# A minibinder for a DUF6883 domain

The surface we are looking at has two parts: a face of strands, where arginines lie beside hydrophobic side chains, and a neighboring helical patch. It belongs to a DUF6883 domain-containing protein from Phenylobacterium sp., and a 78-residue minibinder is modelled across it. Every structure and outcome here is computed, and none rests on a binding measurement.

Target sequence: MRLPKGELAIVDDRKVIDYLLSSTHPIGRHKAQVFKSALGLTAEGAFFFKDELRRAAIEGEAEITGQDAYGVRFRIDFQLTLNSKTAVIRSAWLSPATDQPPVFLTAFVV

Starting binder: MEITIYKKDGFVYIEVDGKVFKLSKEKAKKFFKKQLLKKDKTLYFDVIFFIQEGPSSPFKFDADDKFVKKFLEDLKKQ

Predicted starting complex, target first:
Amino acid sequence: MRLPKGELAIVDDRKVIDYLLSSTHPIGRHKAQVFKSALGLTAEGAFFFKDELRRAAIEGEAEITGQDAYGVRFRIDFQLTLNSKTAVIRSAWLSPATDQPPVFLTAFVV
Amino acid sequence: MEITIYKKDGFVYIEVDGKVFKLSKEKAKKFFKKQLLKKDKTLYFDVIFFIQEGPSSPFKFDADDKFVKKFLEDLKKQ
Repeated sequence: MRLPKGELAIVDDRKVIDYLLSSTHPIGRHKAQVFKSALGLTAEGAFFFKDELRRAAIEGEAEITGQDAYGVRFRIDFQLTLNSKTAVIRSAWLSPATDQPPVFLTAFVV
Repeated sequence: MEITIYKKDGFVYIEVDGKVFKLSKEKAKKFFKKQLLKKDKTLYFDVIFFIQEGPSSPFKFDADDKFVKKFLEDLKKQ
């Protein structure tokens, strides 16, 4: 299915730059190492990654992964090519219970 | 201190301070809700998504001694 209101999806810059692609964040640095080794993706590529996440939110095939008081959680897998490397990115999104735009939660290289 | 979470054979394993704890996916999600939801929503949702949909590679995060002490005490009650 499509992510509800996916064209309005919110991708917080701090979550991408200061967490997922941060070499110094106490949690994110472990994930940042995987993005770097798999794609050469670092904080310098943050706007590219943010744009790809937004495209995935609009065009990607969304699968429900859970539901609770915060809303419905979705998974969207998409292919990303950077630095002549290709990987599948598994992204997580929250569609809030209050009928607001979905919010990017996190991503993994699969 | 580094905390490691990994999944094997449908269970969630938590390694901290040289100790390993085995929980069902449902117990692990409930445990991390108690530990993280009010303290760090970003980490909470990341961990929950890892448990449900994450890759086979481990999830790791750094925590200070105060957190680790409480975390371990609560793990031993599982």

The binder's second helix lies over the target's strands, while its fourth strand runs beside target P26, I27 and H30. Each step makes a substitution in the binder and is compared with the best design so far.

## The second helix and its surroundings

We begin with F49H, which is predicted to diminish binding. The binder's F49, in the second helix, rests among target R75, R90, S91, A92, T106 and F108. With histidine there, the complex can no longer be placed reliably. The site probably needs a more hydrophobic occupant than this small, polar ring, so we stay with the starting design.

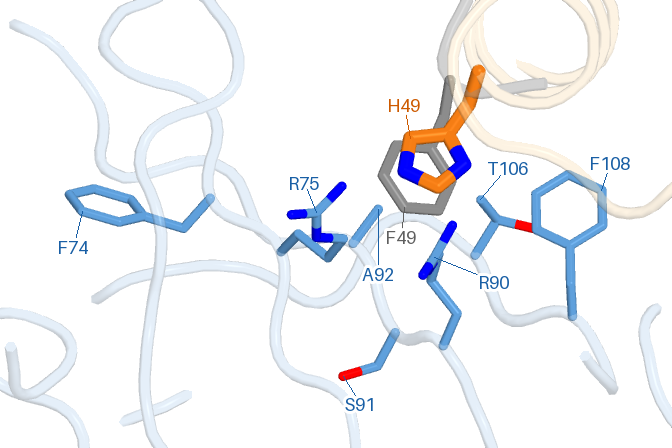
F49H, with the old side chain in gray, the new one in orange, and target residues including R75, A92 and F108 in blue. These views use one predicted model apiece and draw its polar contacts as dashes; the text follows the consensus of the predictions, so the two can differ.

K41R, earlier in the same helix, leaves predicted binding about where it was. The lysine only grazes target Y70, whereas arginine lies against it, and binder F45 picks up target R73. The added contact brings no clear benefit, and lysine stays.

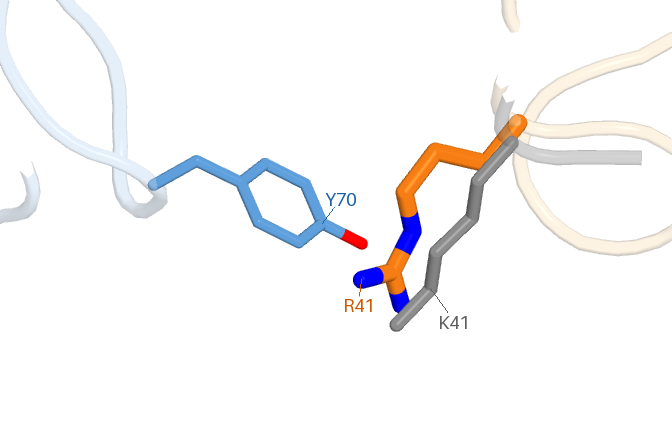
K41R beside target Y70.

In the binder's first strand, E2D is computed to be neutral. Glutamate leans on target H30, while the shorter aspartate merely brushes H30 and R29. This contact seems to matter little, and the substitution is set aside.

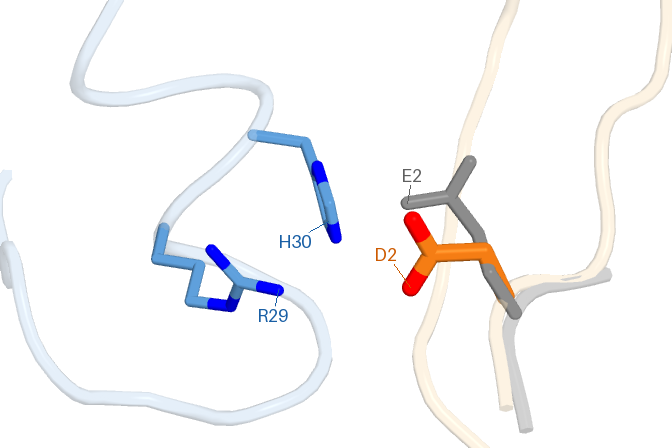
E2D with target R29 and H30.

Back in the second helix, D46I is disfavored by the calculation. The binder's aspartate hydrogen-bonds to target Y19 and T106 and forms a salt bridge with K31. Isoleucine can do none of this, and no dependable binding arrangement emerges. It likely leaves those polar groups without a partner, so we keep D46.

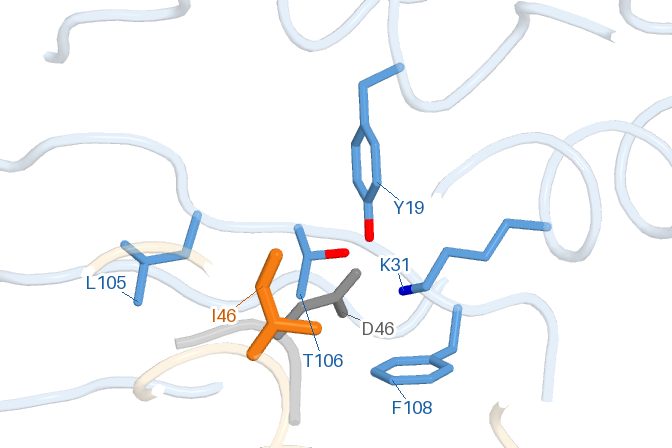
D46I among target Y19, K31 and T106.

L37I, in the first helix, makes no appreciable difference to predicted affinity. Leucine sits against target Y70, and isoleucine, branching closer to the backbone, hardly reaches it. Loosening this contact appears harmless, but gives us no reason to switch.

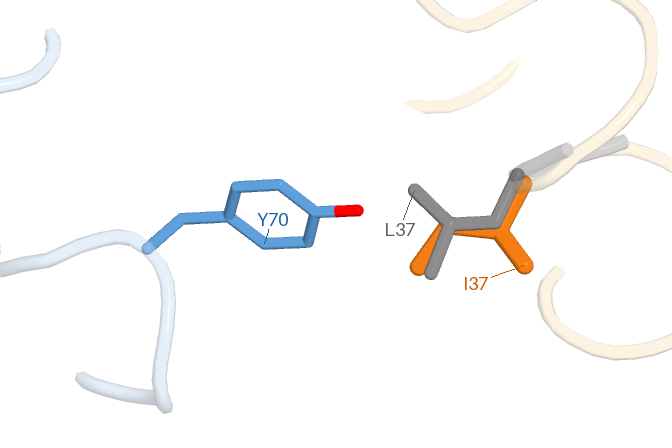
L37I next to target Y70.

## The fourth strand and the loop before it

With K60I, in the fourth strand, expected affinity holds steady. Lysine and isoleucine both lie against target H30, which suggests that the contact needs no positive charge. The best design so far is unchanged.

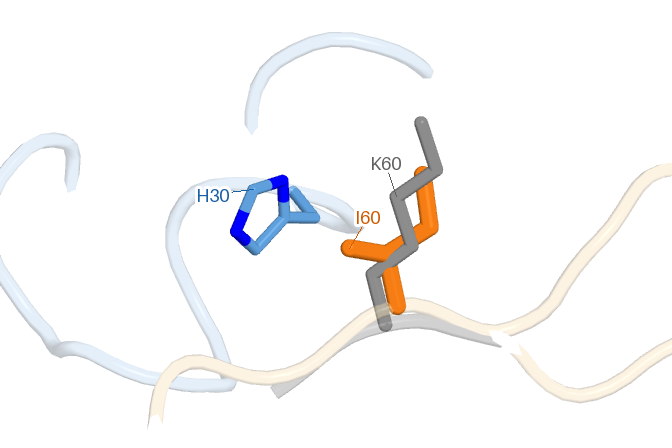
K60I alongside target H30.

E53H, in the loop just after the second helix, is expected to reduce affinity. The binder's glutamate touches target T65, pairs its charge with R75, and takes part in a backbone hydrogen bond with R90. The histidine variant yields no trustworthy complex and is dropped. Either the lost charge or the added ring could be responsible.

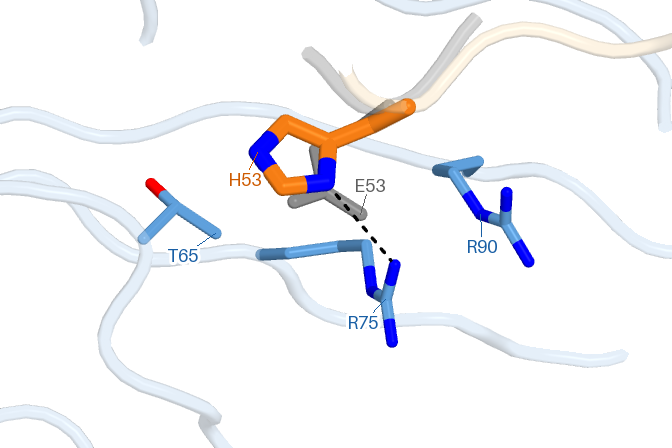
E53H near target T65, R75 and R90.

At the same position, E53S is neither favored nor disfavored by the calculation. Serine keeps the contact with target T65 and the backbone bond to R90 but gives up the R75 salt bridge, while binder F49 trades target S91 for T65. So the salt bridge looks dispensable, and histidine's trouble may have been its bulk. Serine is not adopted.

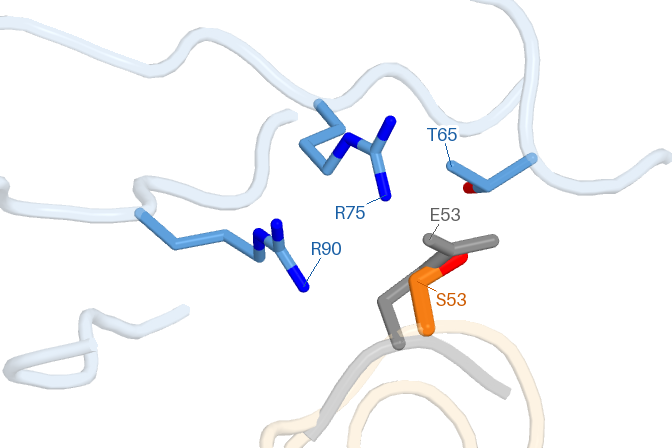
E53S with target T65, R75 and R90.

K60L has essentially no effect on predicted binding. Leucine meets target H30 just as lysine and isoleucine do. This position appears indifferent among the three, and lysine remains.

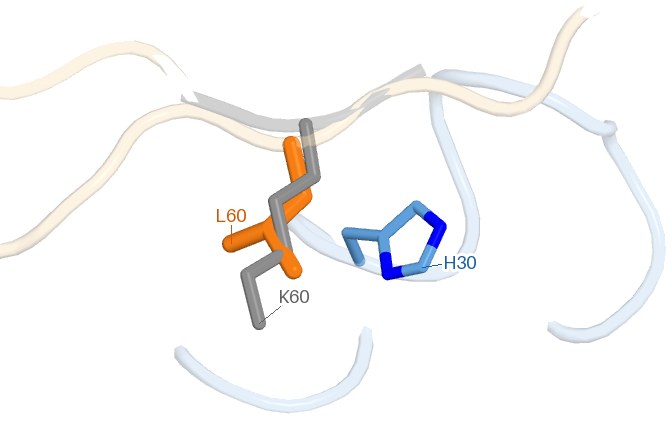
K60L against target H30.

## Across the target's strands

F45Y, in the second helix, is computed to bind about as well as the best design so far. Phenylalanine bridges target Y70 and L105; tyrosine holds on to L105 and exchanges Y70 for R73. Either aromatic ring seems to serve, and we retain phenylalanine.

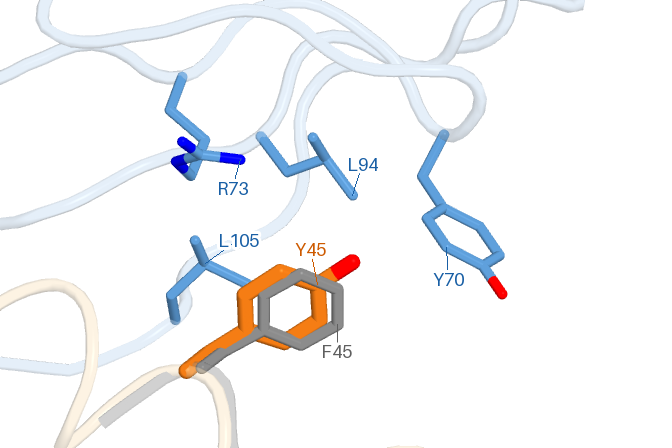
F45Y among target Y70, R73, L94 and L105.

S57R, in the loop before the fourth strand, is predicted to boost binding. Serine has no lasting contact with the target. Arginine reaches target V34 and hydrogen-bonds to the backbone of V109. Its length and its hydrogen-bond donors plausibly give the loop a new anchor, and we carry R57 forward.

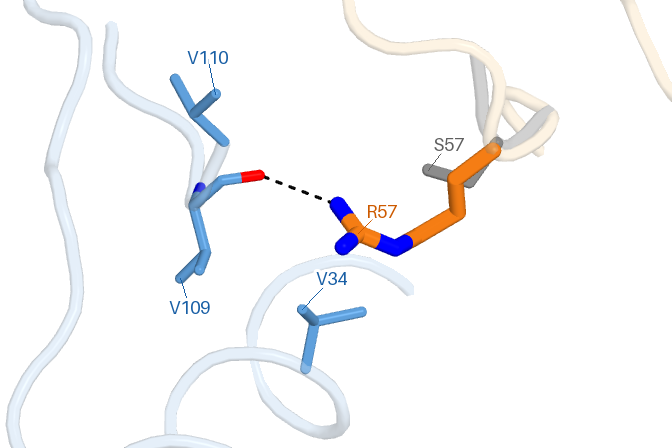
S57R with target V34, V109 and V110.

Returning to the second helix, F49M is expected to enhance affinity. Methionine preserves phenylalanine's contacts with target A92, T106 and F108, lets go of R75, R90 and S91, and meets T65 and R73. A flexible hydrophobic chain may fit this site better than a rigid ring, while avoiding the polarity of histidine. M49 joins R57 in the best design so far.

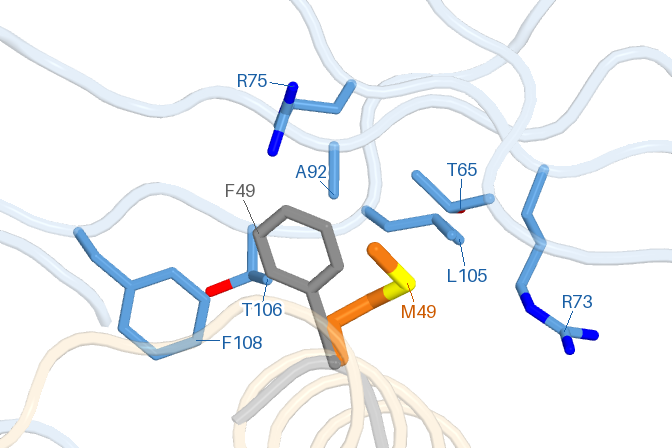
F49M amid target T65, R73, A92, T106 and F108.

Next door, I48R is computed to be unfavorable. Isoleucine just skims target R73, and arginine brings a second positive charge close to it. Binder P55 and R57 gain contacts with target V110, but binder L37 and F45 lose Y70, and F45 also loses L105. Repulsion may be unsettling this side of the interface, so isoleucine stays.

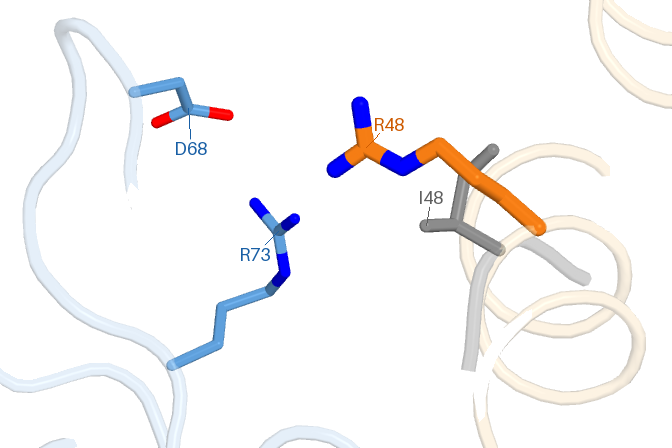
I48R near target D68 and R73.

The F45L variant is expected to be a weaker binder. Where phenylalanine spans target Y70 and L105, leucine finds no stable contact. Binder L37 also loses target Y70 and M49 loses T65, although P55 gains V110. Since tyrosine was tolerated, the position probably needs the reach and flat face of an aromatic ring. We keep F45.

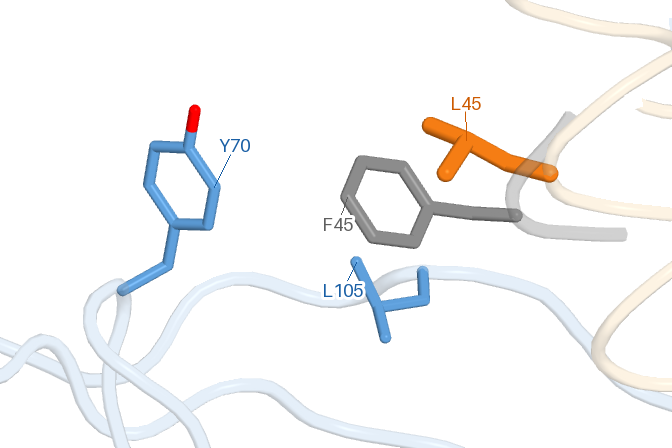
F45L with target Y70 and L105.

## Around the end of the second helix

E53W is predicted to diminish binding sharply. Tryptophan loses the salt bridge but keeps the backbone bond to target R90 and spreads over T65, R75, R90, A92 and F108. However, the binder shifts, pulling its L37 off target Y70 and its F45 off Y70 and L105. The large ring seems to win local contacts at the expense of the overall fit, and it is discarded.

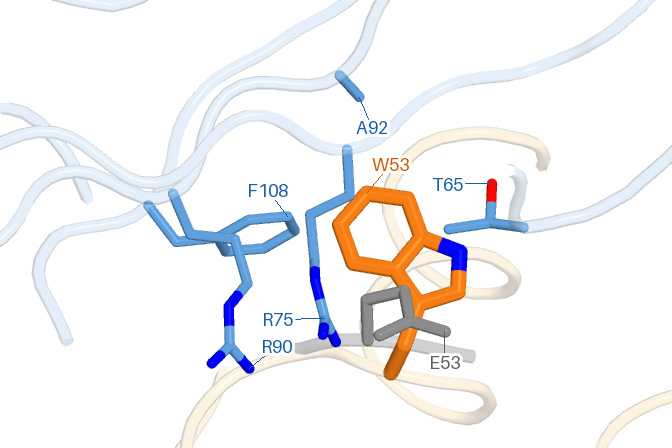
E53W among target T65, R75, R90, A92 and F108.

Q52E, at the end of the helix, is favored by the calculation. Glutamine hydrogen-bonds to target R73 and the backbone of T65. Glutamate still bonds to T65 and now forms a salt bridge with R73. Binder I48 settles against target R73 and M49 reaches L105, though binder K29 also comes near R73's like charge. Adding a complementary charge without changing size is the likely benefit, and E52 is carried forward.

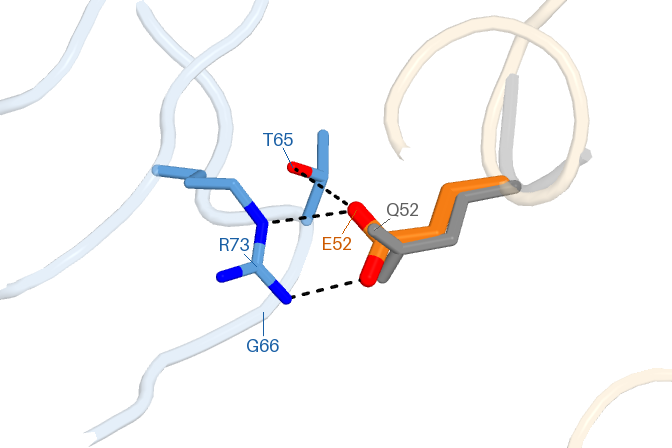
Q52E with target T65, G66 and R73.

K41R, now tried alongside R57, M49 and E52, produces little change in computed affinity. Unlike the lysine, which scarcely meets target Y70, arginine both rests on it and hydrogen-bonds to it. Binder F45 gains target R73, while M49 loses L105. Once more, closer contact with Y70 brings no net gain, and K41 stays.

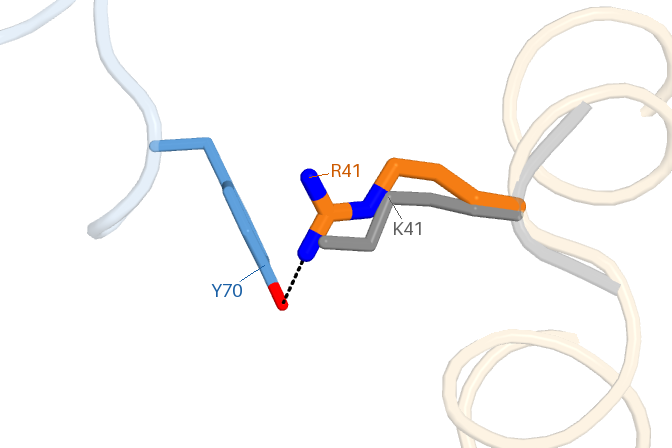
K41R and the neighboring target Y70.

With E53A, the design is expected to be a stronger binder. Alanine gives up glutamate's contacts with target T65 and R75, salt bridge included, and retains the backbone bond to R90. Binder E52 now nestles against T65. A small side chain may leave its neighbor room to settle. The contacts do not fully explain why serine was only neutral, though it was tried before E52 was present. We adopt A53.

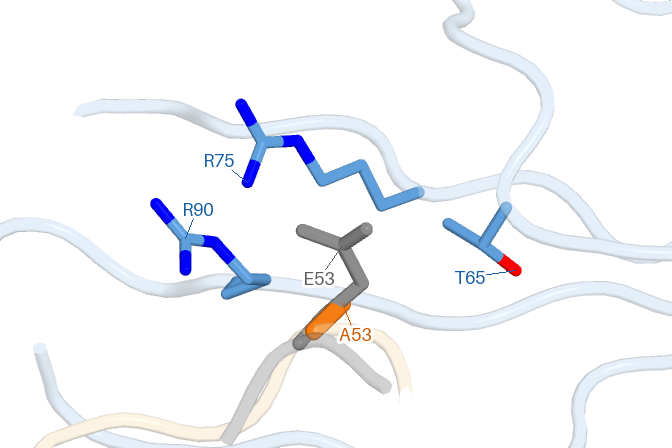
E53A beside target T65, R75 and R90.

E52R is computed to be strongly unfavorable. The hydrogen bond to target T65 and the salt bridge to R73 give way to two arginines close together. Binder L37 loses target Y70 and F45 loses L105. Binder K29 moves away from R73, and A53, P55 and F59 gain target T65, V110 and F108 respectively, but this does not compensate. The progression from glutamate through glutamine to arginine points to charge as the cause, and E52 stays.

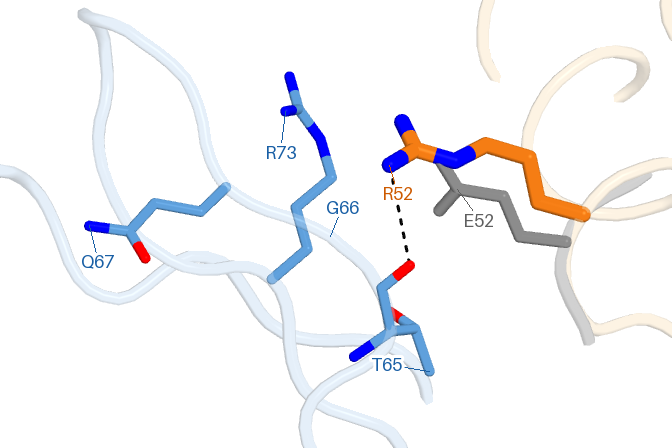
E52R near target T65, G66, Q67 and R73.

## What this surface asks of a binder

The best design overall carries F49M+Q52E+E53A+S57R. It is predicted to bind far better than the starting design, with a confidently modelled interface.

Final binder: MEITIYKKDGFVYIEVDGKVFKLSKEKAKKFFKKQLLKKDKTLYFDVIMFIEAGPSRPFKFDADDKFVKKFLEDLKKQ

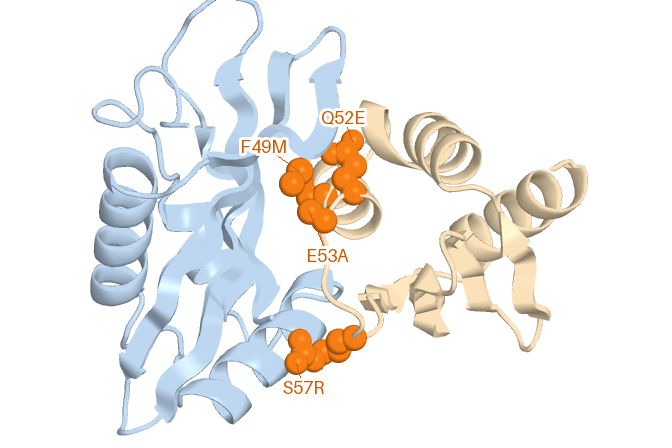
The whole final complex, with the target in pale blue, the binder in pale orange, and side chains that differ from the start as orange spheres.

The predictions favor an interface built on the binder's second helix. They call for an aromatic ring at 45 against target L105, aspartate at 46 to meet target Y19, K31 and T106, and a hydrophobic side chain at 49, preferably methionine, over target A92 and F108. At binder position 52, they favor glutamate facing target R73. In the following loop, they prefer alanine at 53, which keeps the backbone bond to target R90, and arginine at 57, which reaches target V34 and the backbone of V109.

Binder positions 2, 37, 41 and 60 tolerate the substitutions tried, without predicted gain. Binder D62 contacts target P26, R29 and H30, but is never varied, so its importance is untested.

The calculations argue against positive charge at binder positions 48 and 52 near target R73, bulky rings at 53, histidine at 49, leucine at 45, and a hydrophobic replacement for D46. On this surface, they favor side chains matched to their site in size and charge over those that simply touch more of the target.